# Editing a minibinder against pea ribosomal protein eL14

The starting design was an 86-residue minibinder modelled against large ribosomal subunit protein eL14 from Pisum sativum. All structures and binding effects were computed, not measured.

Target sequence: MPFKRFVEIGRVALINYGKDYGRLVVIVDVIDQTRALVDAPDMERSPINFKRLSLTDLKIDIKRVPKKKDLIKALEAADVKNKWAKSSWGRKLIVKKTRAALNDFDRFKIMLAKIKRAAGVRQELAKLKKTAA

Starting design: PPKKKRVYIFMIYDPDSGVIYQIDIDDAYDFEEALEEFKEEFDVISLESEEEEEGGYLRTFYDLSIRNKRTGKYSIAAASEIEELD

Backbone model:
Amino acid sequence: MPFKRFVEIGRVALINYGKDYGRLVVIVDVIDQTRALVDAPDMERSPINFKRLSLTDLKIDIKRVPKKKDLIKALEAADVKNKWAKSSWGRKLIVKKTRAALNDFDRFKIMLAKIKRAAGVRQELAKLKKTAA
Amino acid sequence: PPKKKRVYIFMIYDPDSGVIYQIDIDDAYDFEEALEEFKEEFDVISLESEEEEEGGYLRTFYDLSIRNKRTGKYSIAAASEIEELD
Repeated sequence: MPFKRFVEIGRVALINYGKDYGRLVVIVDVIDQTRALVDAPDMERSPINFKRLSLTDLKIDIKRVPKKKDLIKALEAADVKNKWAKSSWGRKLIVKKTRAALNDFDRFKIMLAKIKRAAGVRQELAKLKKTAA
Repeated sequence: PPKKKRVYIFMIYDPDSGVIYQIDIDDAYDFEEALEEFKEEFDVISLESEEEEEGGYLRTFYDLSIRNKRTGKYSIAAASEIEELD
């Protein structure tokens, strides 16, 4: 049997469907056998079906249905954003979301930055070859 | 096989404890294989699916009526595919 993650108050989950795809939310209440109440700093608290959530290993210490300010404080205290960004899945989703949000001009600017970085690496390699000779 | 493995999640209601939990099945190439692993512990009484498109990407969600083979108790589950980098 694979590793189990439980739906519980304070569980950090990922929305895996819809326009909020890839957003982290916190389970603040369990409504029924199929739905949770979720919240995050930059959204309105709302119900969601469990099938639209993927549970993370992250949990925060909150009471059921906390005030928004208390939720934000608990998220900051647990350092959820940094822990998620360091995780394998968090890194993959951050890259995917960034690419999806870019317009054509932003994608062009990123391409130029990659070219400049590669040129800098080539210069350093040339310096190393020269000193190794 | 040359196919890409996928991750399927199952959200399961346990009627004894009243708890909802998630398991991941990450060694399957399609839902049918993941479901066969799930069936080691649960009988699937009914299965319904719905497809939804997001940004040109098709996603399938599953609603299951199940029976725990060990306890004989009836319950519900939901499943979906999670995108994974190969």

Binder strand 2 paired with the target's N-terminal segment, I20 and Q22 making backbone hydrogen bonds to target V7 and R5. Binder M11 and I20 rested against target F50, while an acidic patch (E50, E52 and D63) faced target K51 and R52.

Residues below are the binder's unless assigned to the target. Each variant was built from and compared with the parent sequence, the best design at that point.

## 1. I23->Q + E52->F + I76->S

I23 lay against target P2 and K4, E52 bonded to target Y17 and R52, and I76 grazed target Q33 and T34. In the prediction, this set slightly underperformed the parent sequence. The pose shifted, and F52 packed against target Y17 and Y21, perhaps too little to offset the lost salt bridge and the sparser contacts of Q23 and S76.

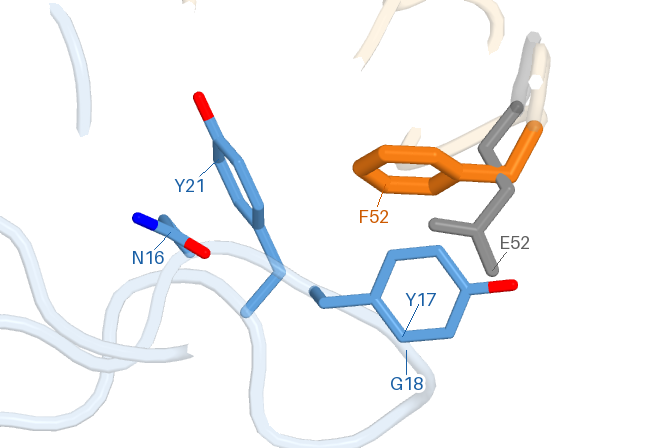
E52->F by target Y17 and Y21, with the old binder overlaid on the new pose (old side chain gray, new orange, target residues blue). In every panel, a dashed line is a polar contact in that particular model; the text follows the consensus of the predictions, so the two can differ.

## 2. Y13->H + Q22->M + R59->V

Y13 touched target Q33, Q22 hydrogen-bonded to the backbones of target R5 and L55, and R59 brushed target N16 and Y21. Predicted association was strongly disfavored relative to the parent sequence. No reliable pose emerged. Methionine cannot reproduce glutamine's amide hydrogen bonding, which may have contributed.

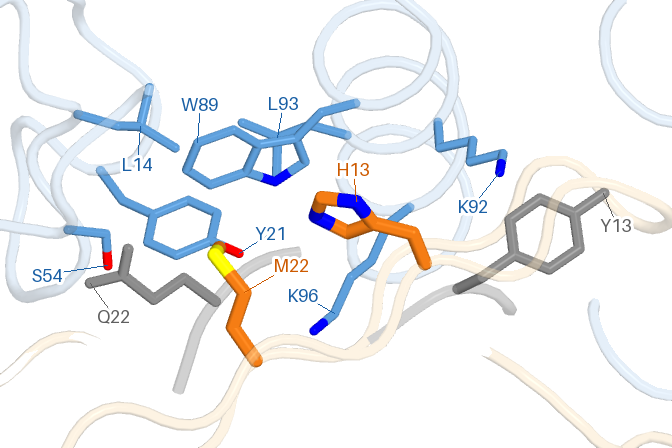
Q22->M + Y13->H, with the old binder overlaid on the new pose and target S54, W89 and L93 drawn.

## 3. V19->I + A78->M

V19 on strand 2 contacted target F6, and A78 on strand 5 contacted target K51. The computed result read as a slight gain in affinity, and both edits were carried forward. I19 kept the same partner, while M78 also reached target T34 and F50. The longer nonpolar side chain plausibly filled space that alanine left open, although neither edit was tested alone.

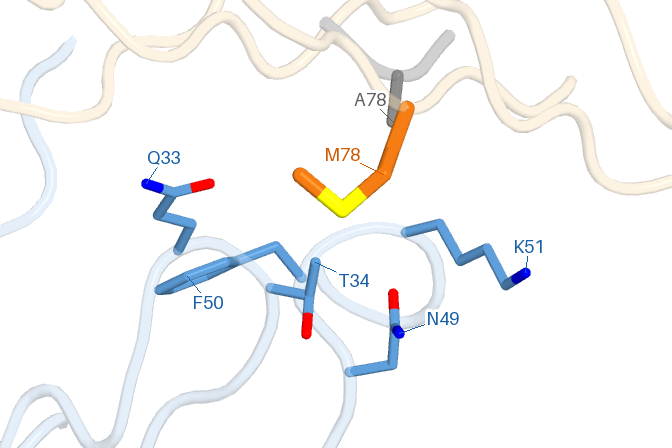
A78->M beside target T34, F50 and K51.

## 4. K4->E + I23->V + Y57->M

Loop residue K4 had no lasting target contact, I23 now only skimmed target F3 and K4, and Y57 grazed target Y17. With these edits, predicted binding held steady, and the parent sequence stayed. V23 settled against target M1 and P2, but E50 lost its salt bridge to target K51, possibly an even trade.

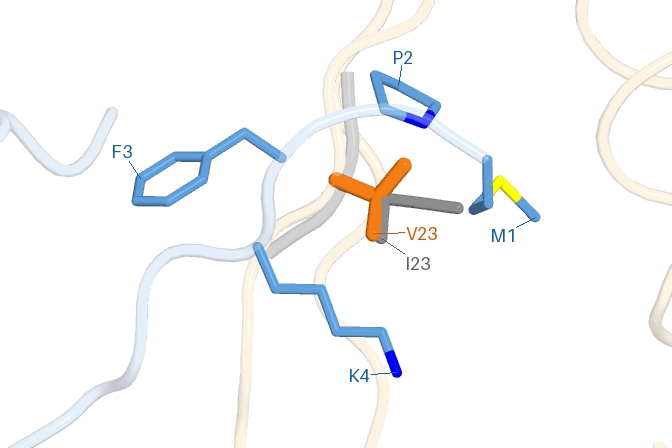
I23->V beside target M1 through K4.

## 5. I23->V + Y57->M

The same two lightly engaged positions, on strands 2 and 4, were edited with K4 left intact. The target was predicted to find this an essentially unchanged partner. V23 met target K4 and M57 packed against target Y17 and Y21, while salt bridges to target K51 rearranged without evident benefit.

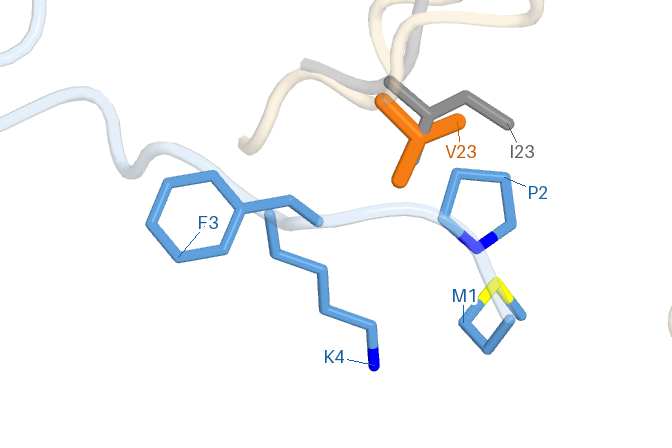
I23->V with target M1, P2, F3 and K4.

## 6. I20->F + L58->I + E83->M

I20 nestled among target V7, Q33 and F50, L58 had no stable target partner, and E83 bonded to target Y21 and K96. Modelled binding was on par with that of the parent sequence. Despite a shifted pose, F20 retained the backbone bond to target V7. M83 met target W89, K92 and L93, so nonpolar packing may have compensated for its lost polar bonds.

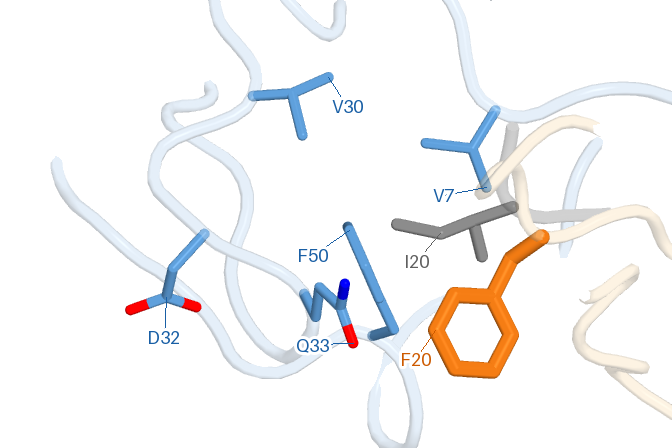
I20->F among target V7, Q33 and F50.

## 7. I23->V + L64->F

I23 lightly touched target F3 and K4, while L64 on strand 4 made no persistent target contact. This pair roughly matched the parent sequence in the prediction. V23 leaned on target M1 and P2, and F64 remained unengaged, consistent with little effect.

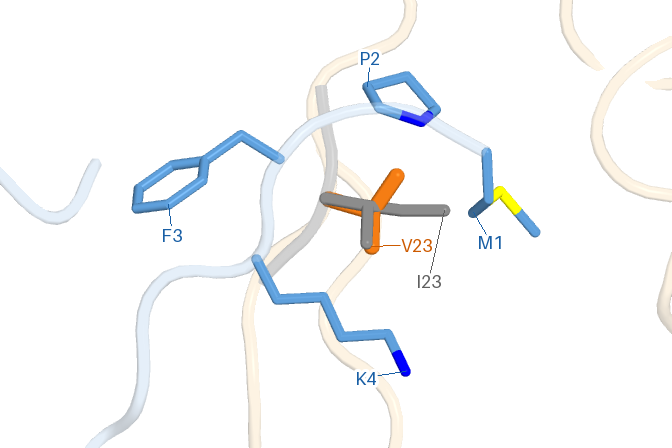
I23->V near target M1 and P2, with the old binder overlaid on the new pose.

## 8. E50->W + A79->T

E50 on strand 3 formed salt bridges with target K51 and R52, and A79 just reached that lysine. Computed association was slightly disfavored relative to the parent sequence. W50 lay against target K51, and T79 remained marginal. A neutral ring probably suited this basic patch less well than a carboxylate.

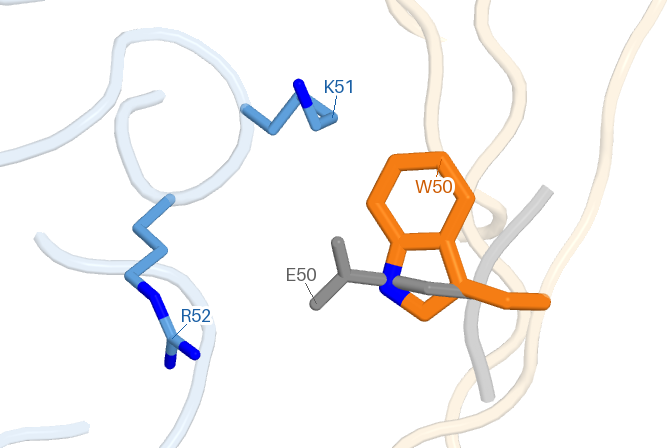
E50->W beside target K51 and R52.

## 9. Y21->R + Q22->W + L85->W

Y21 rested on target K4 and F6, Q22 bonded to target R5 and L55, and L85 lay against target K92, L93 and K96. The prediction pointed to a large loss in affinity. The pose moved, with R21 turning to target M1 and F3, and W85 to target V95 and R99. W22 lost the hydrogen bond to target L55. Its bulk, or added positive charge near the basic target N-terminus, may have unsettled strand 2.

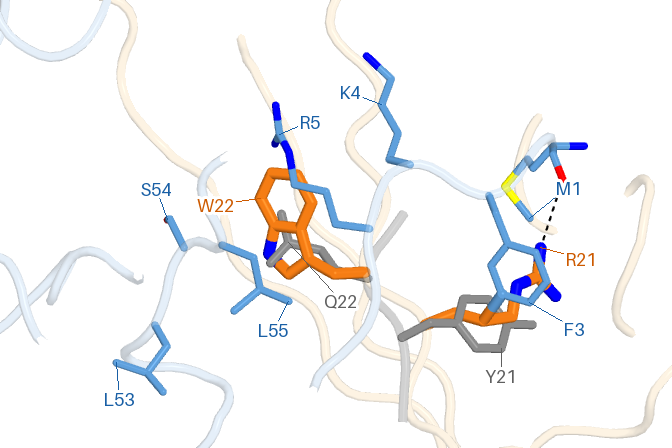
Q22->W + Y21->R with target M1, F3, R5 and L55.

## 10. Q22->S + E54->H + D86->E

Q22 linked target R5 and L55, E54 lay along target Y17 and G18, and terminal D86 had no regular target partner. With these edits, predicted binding declined slightly. S22 kept the backbone pairing but lost the hydrogen bond to target L55, presumably being too short. That may have outweighed a new bond from H54 to the backbone of target K19.

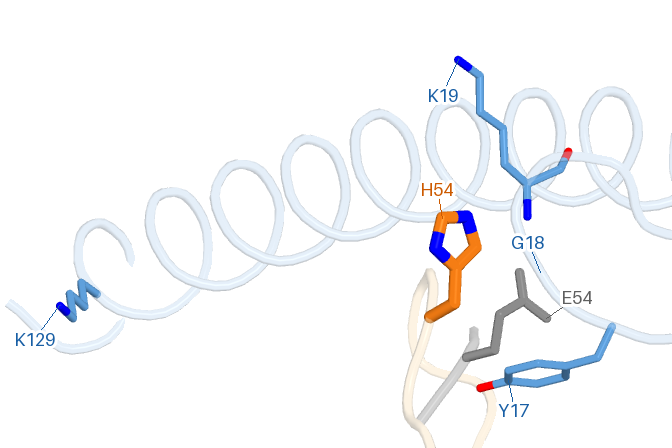
E54->H beside target Y17, G18 and K19.

## 11. R6->F + D26->E + R59->G

Of these residues, only R59 on strand 4 engaged the target, at its Y17. The target was predicted to find the variant a slightly tighter partner, and all three edits were kept. G59 scarcely touched the target, and the other two stayed unengaged. E54 gained a salt bridge to target R52. Removing two arginines might have eased repulsion from this basic target, but the edited residues' contacts did not explain the gain.

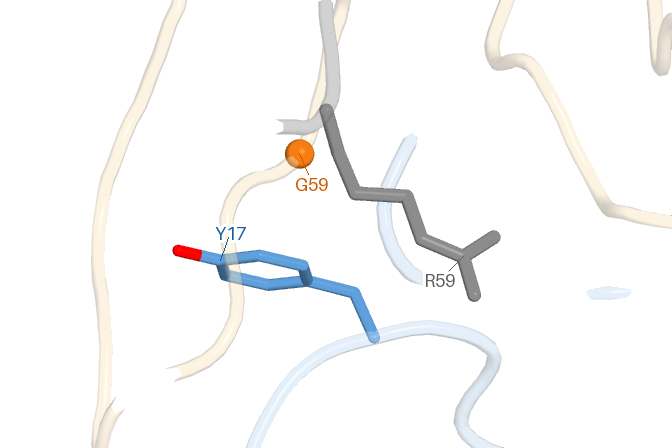
R59->G beside target Y17.

## 12. V7->T + G55->A + Y57->M

V7 and loop residue G55 lacked steady target contacts, while Y57 touched target G18 and K19 and made a backbone hydrogen bond to target Y17. Predicted binding was better than that of the parent sequence, and all three edits were adopted. A55 packed against target K19 and M57 against target Y17, G18 and Y21, while T7 stayed unengaged. A closer fit to this target loop was the likely cause. Y57->M had brought no gain in variants 4 and 5, so any benefit from it probably depended on context.

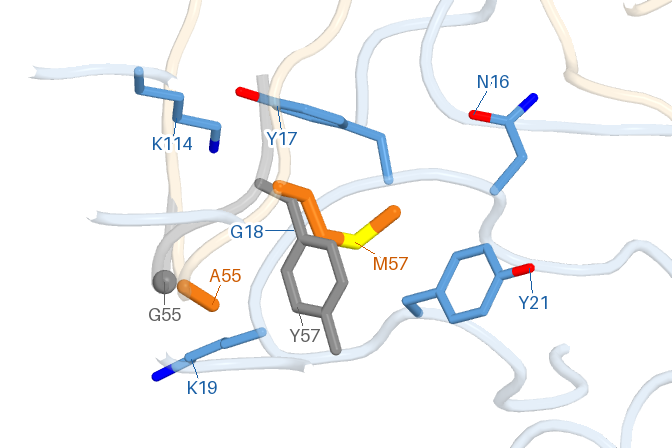
Y57->M + G55->A by target Y17, G18, K19 and Y21, with the old binder overlaid on the new pose.

## 13. Y8->Q + I23->V + E48->S

I23 sat against target P2 and K4, while Y8 and E48 had no consistent target contacts. This set about matched the parent sequence in computed binding. V23 moved to target M1, and Q8 and S48 found no partners. Position 23 again appeared to tolerate a smaller branched side chain.

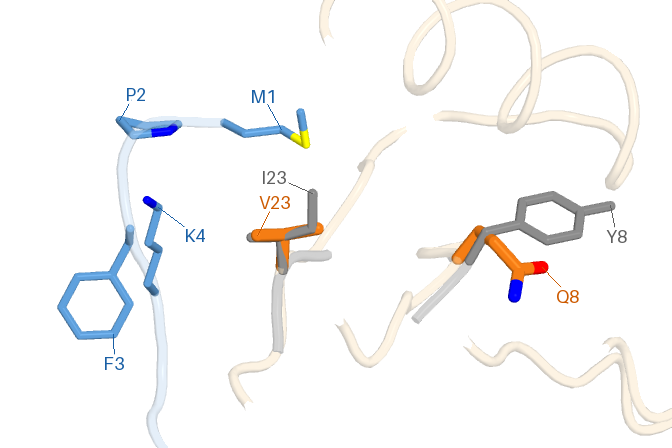
I23->V + Y8->Q with target M1 through K4.

## 14. Y13->N + Q22->M + S80->E

Y13 contacted target Q33, Q22 engaged target R5, S54 and L55, and S80 hydrogen-bonded to the backbone of target K51. Predicted association was heavily disfavored relative to the parent sequence. The binder could not be placed with confidence. As in variant 2, losing Y13 and Q22 together was a plausible cause, though S80->E could have contributed.

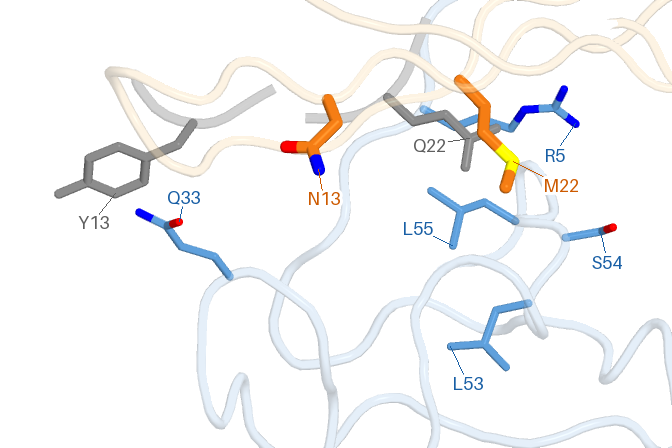
Q22->M + Y13->N with target R5, Q33, S54 and L55.

## 15. Y21->D + Q22->D + S80->W

Y21 covered target K4 and F6, Q22 bonded to target R5 and L55, and S80 to target K51. The computed result suggested a large drop in affinity. Without a dependable pose, the cause remained uncertain. Short aspartates may have removed packing along strand 2, or tryptophan may have crowded the serine's site.

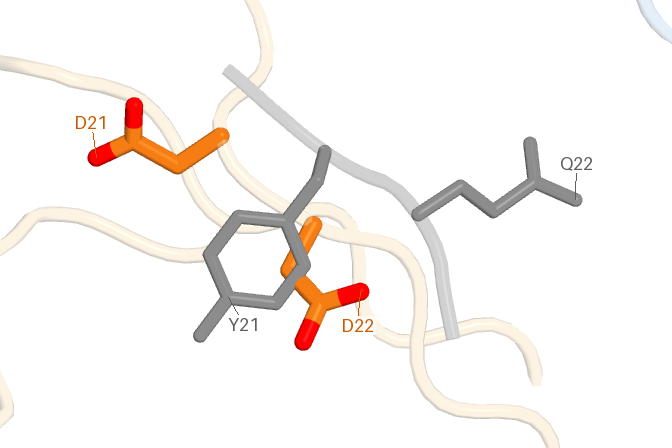
Q22->D + Y21->D, with the old binder overlaid on the new pose and no target residue near enough to draw.

## 16. I9->P + I76->L

I9 on strand 1 touched target S54, and I76 on strand 5 touched target Q33. With both edits, predicted binding held steady, and the parent sequence was retained. Both contacts faded, suggesting that they were secondary, although proline generally carries a folding risk within a strand.

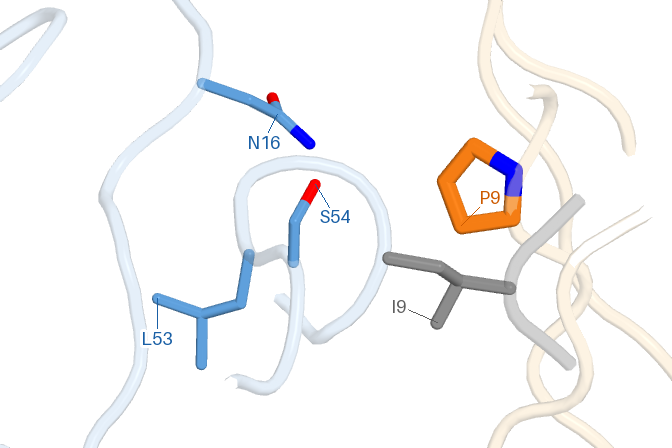
I9->P near target N16, L53 and S54.

## The final design and what the target favors

Variant 12 was the best overall, with a confidently modelled interface and predicted binding far better than the starting design's. It carried R6->F + V7->T + V19->I + D26->E + G55->A + Y57->M + R59->G + A78->M.

Final sequence: PPKKKFTYIFMIYDPDSGIIYQIDIEDAYDFEEALEEFKEEFDVISLESEEEEEAGMLGTFYDLSIRNKRTGKYSIAMASEIEELD

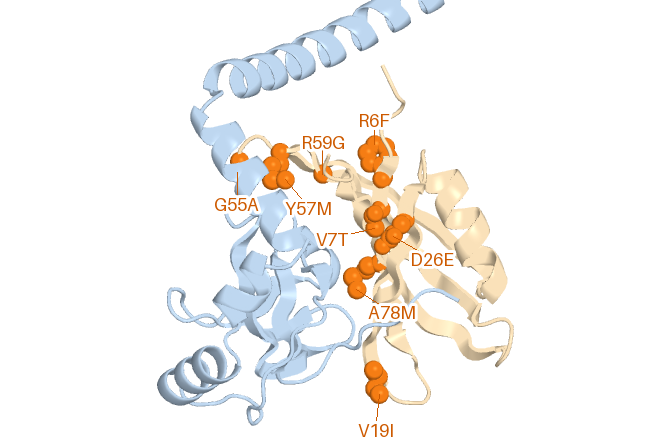
The final complex, with the target pale blue, the binder pale orange and side chains that differ from the start as orange spheres.

The predictions favored a strand paired with target R5 and V7, bearing a hydrophobic residue at 20, tyrosine at 21 and glutamine at 22 to reach the backbone of target L55. Around it, they favored nonpolar M11 and M78 against target F50, Y13 against target Q33, and small, polar S80 by the backbone of target K51. Acidic E50, E52 and E54 suited target K51 and R52, while small A55 and flexible M57 fitted the target loop from Y17 to Y21.

Valine at 23 and phenylalanine at 20 were tolerated. The predictions leaned mildly against variants that swapped E50 or E52 for an aromatic residue, and strongly against replacing Q22 together with Y13 or Y21. Because every variant combined edits, these single-position preferences remained inferences.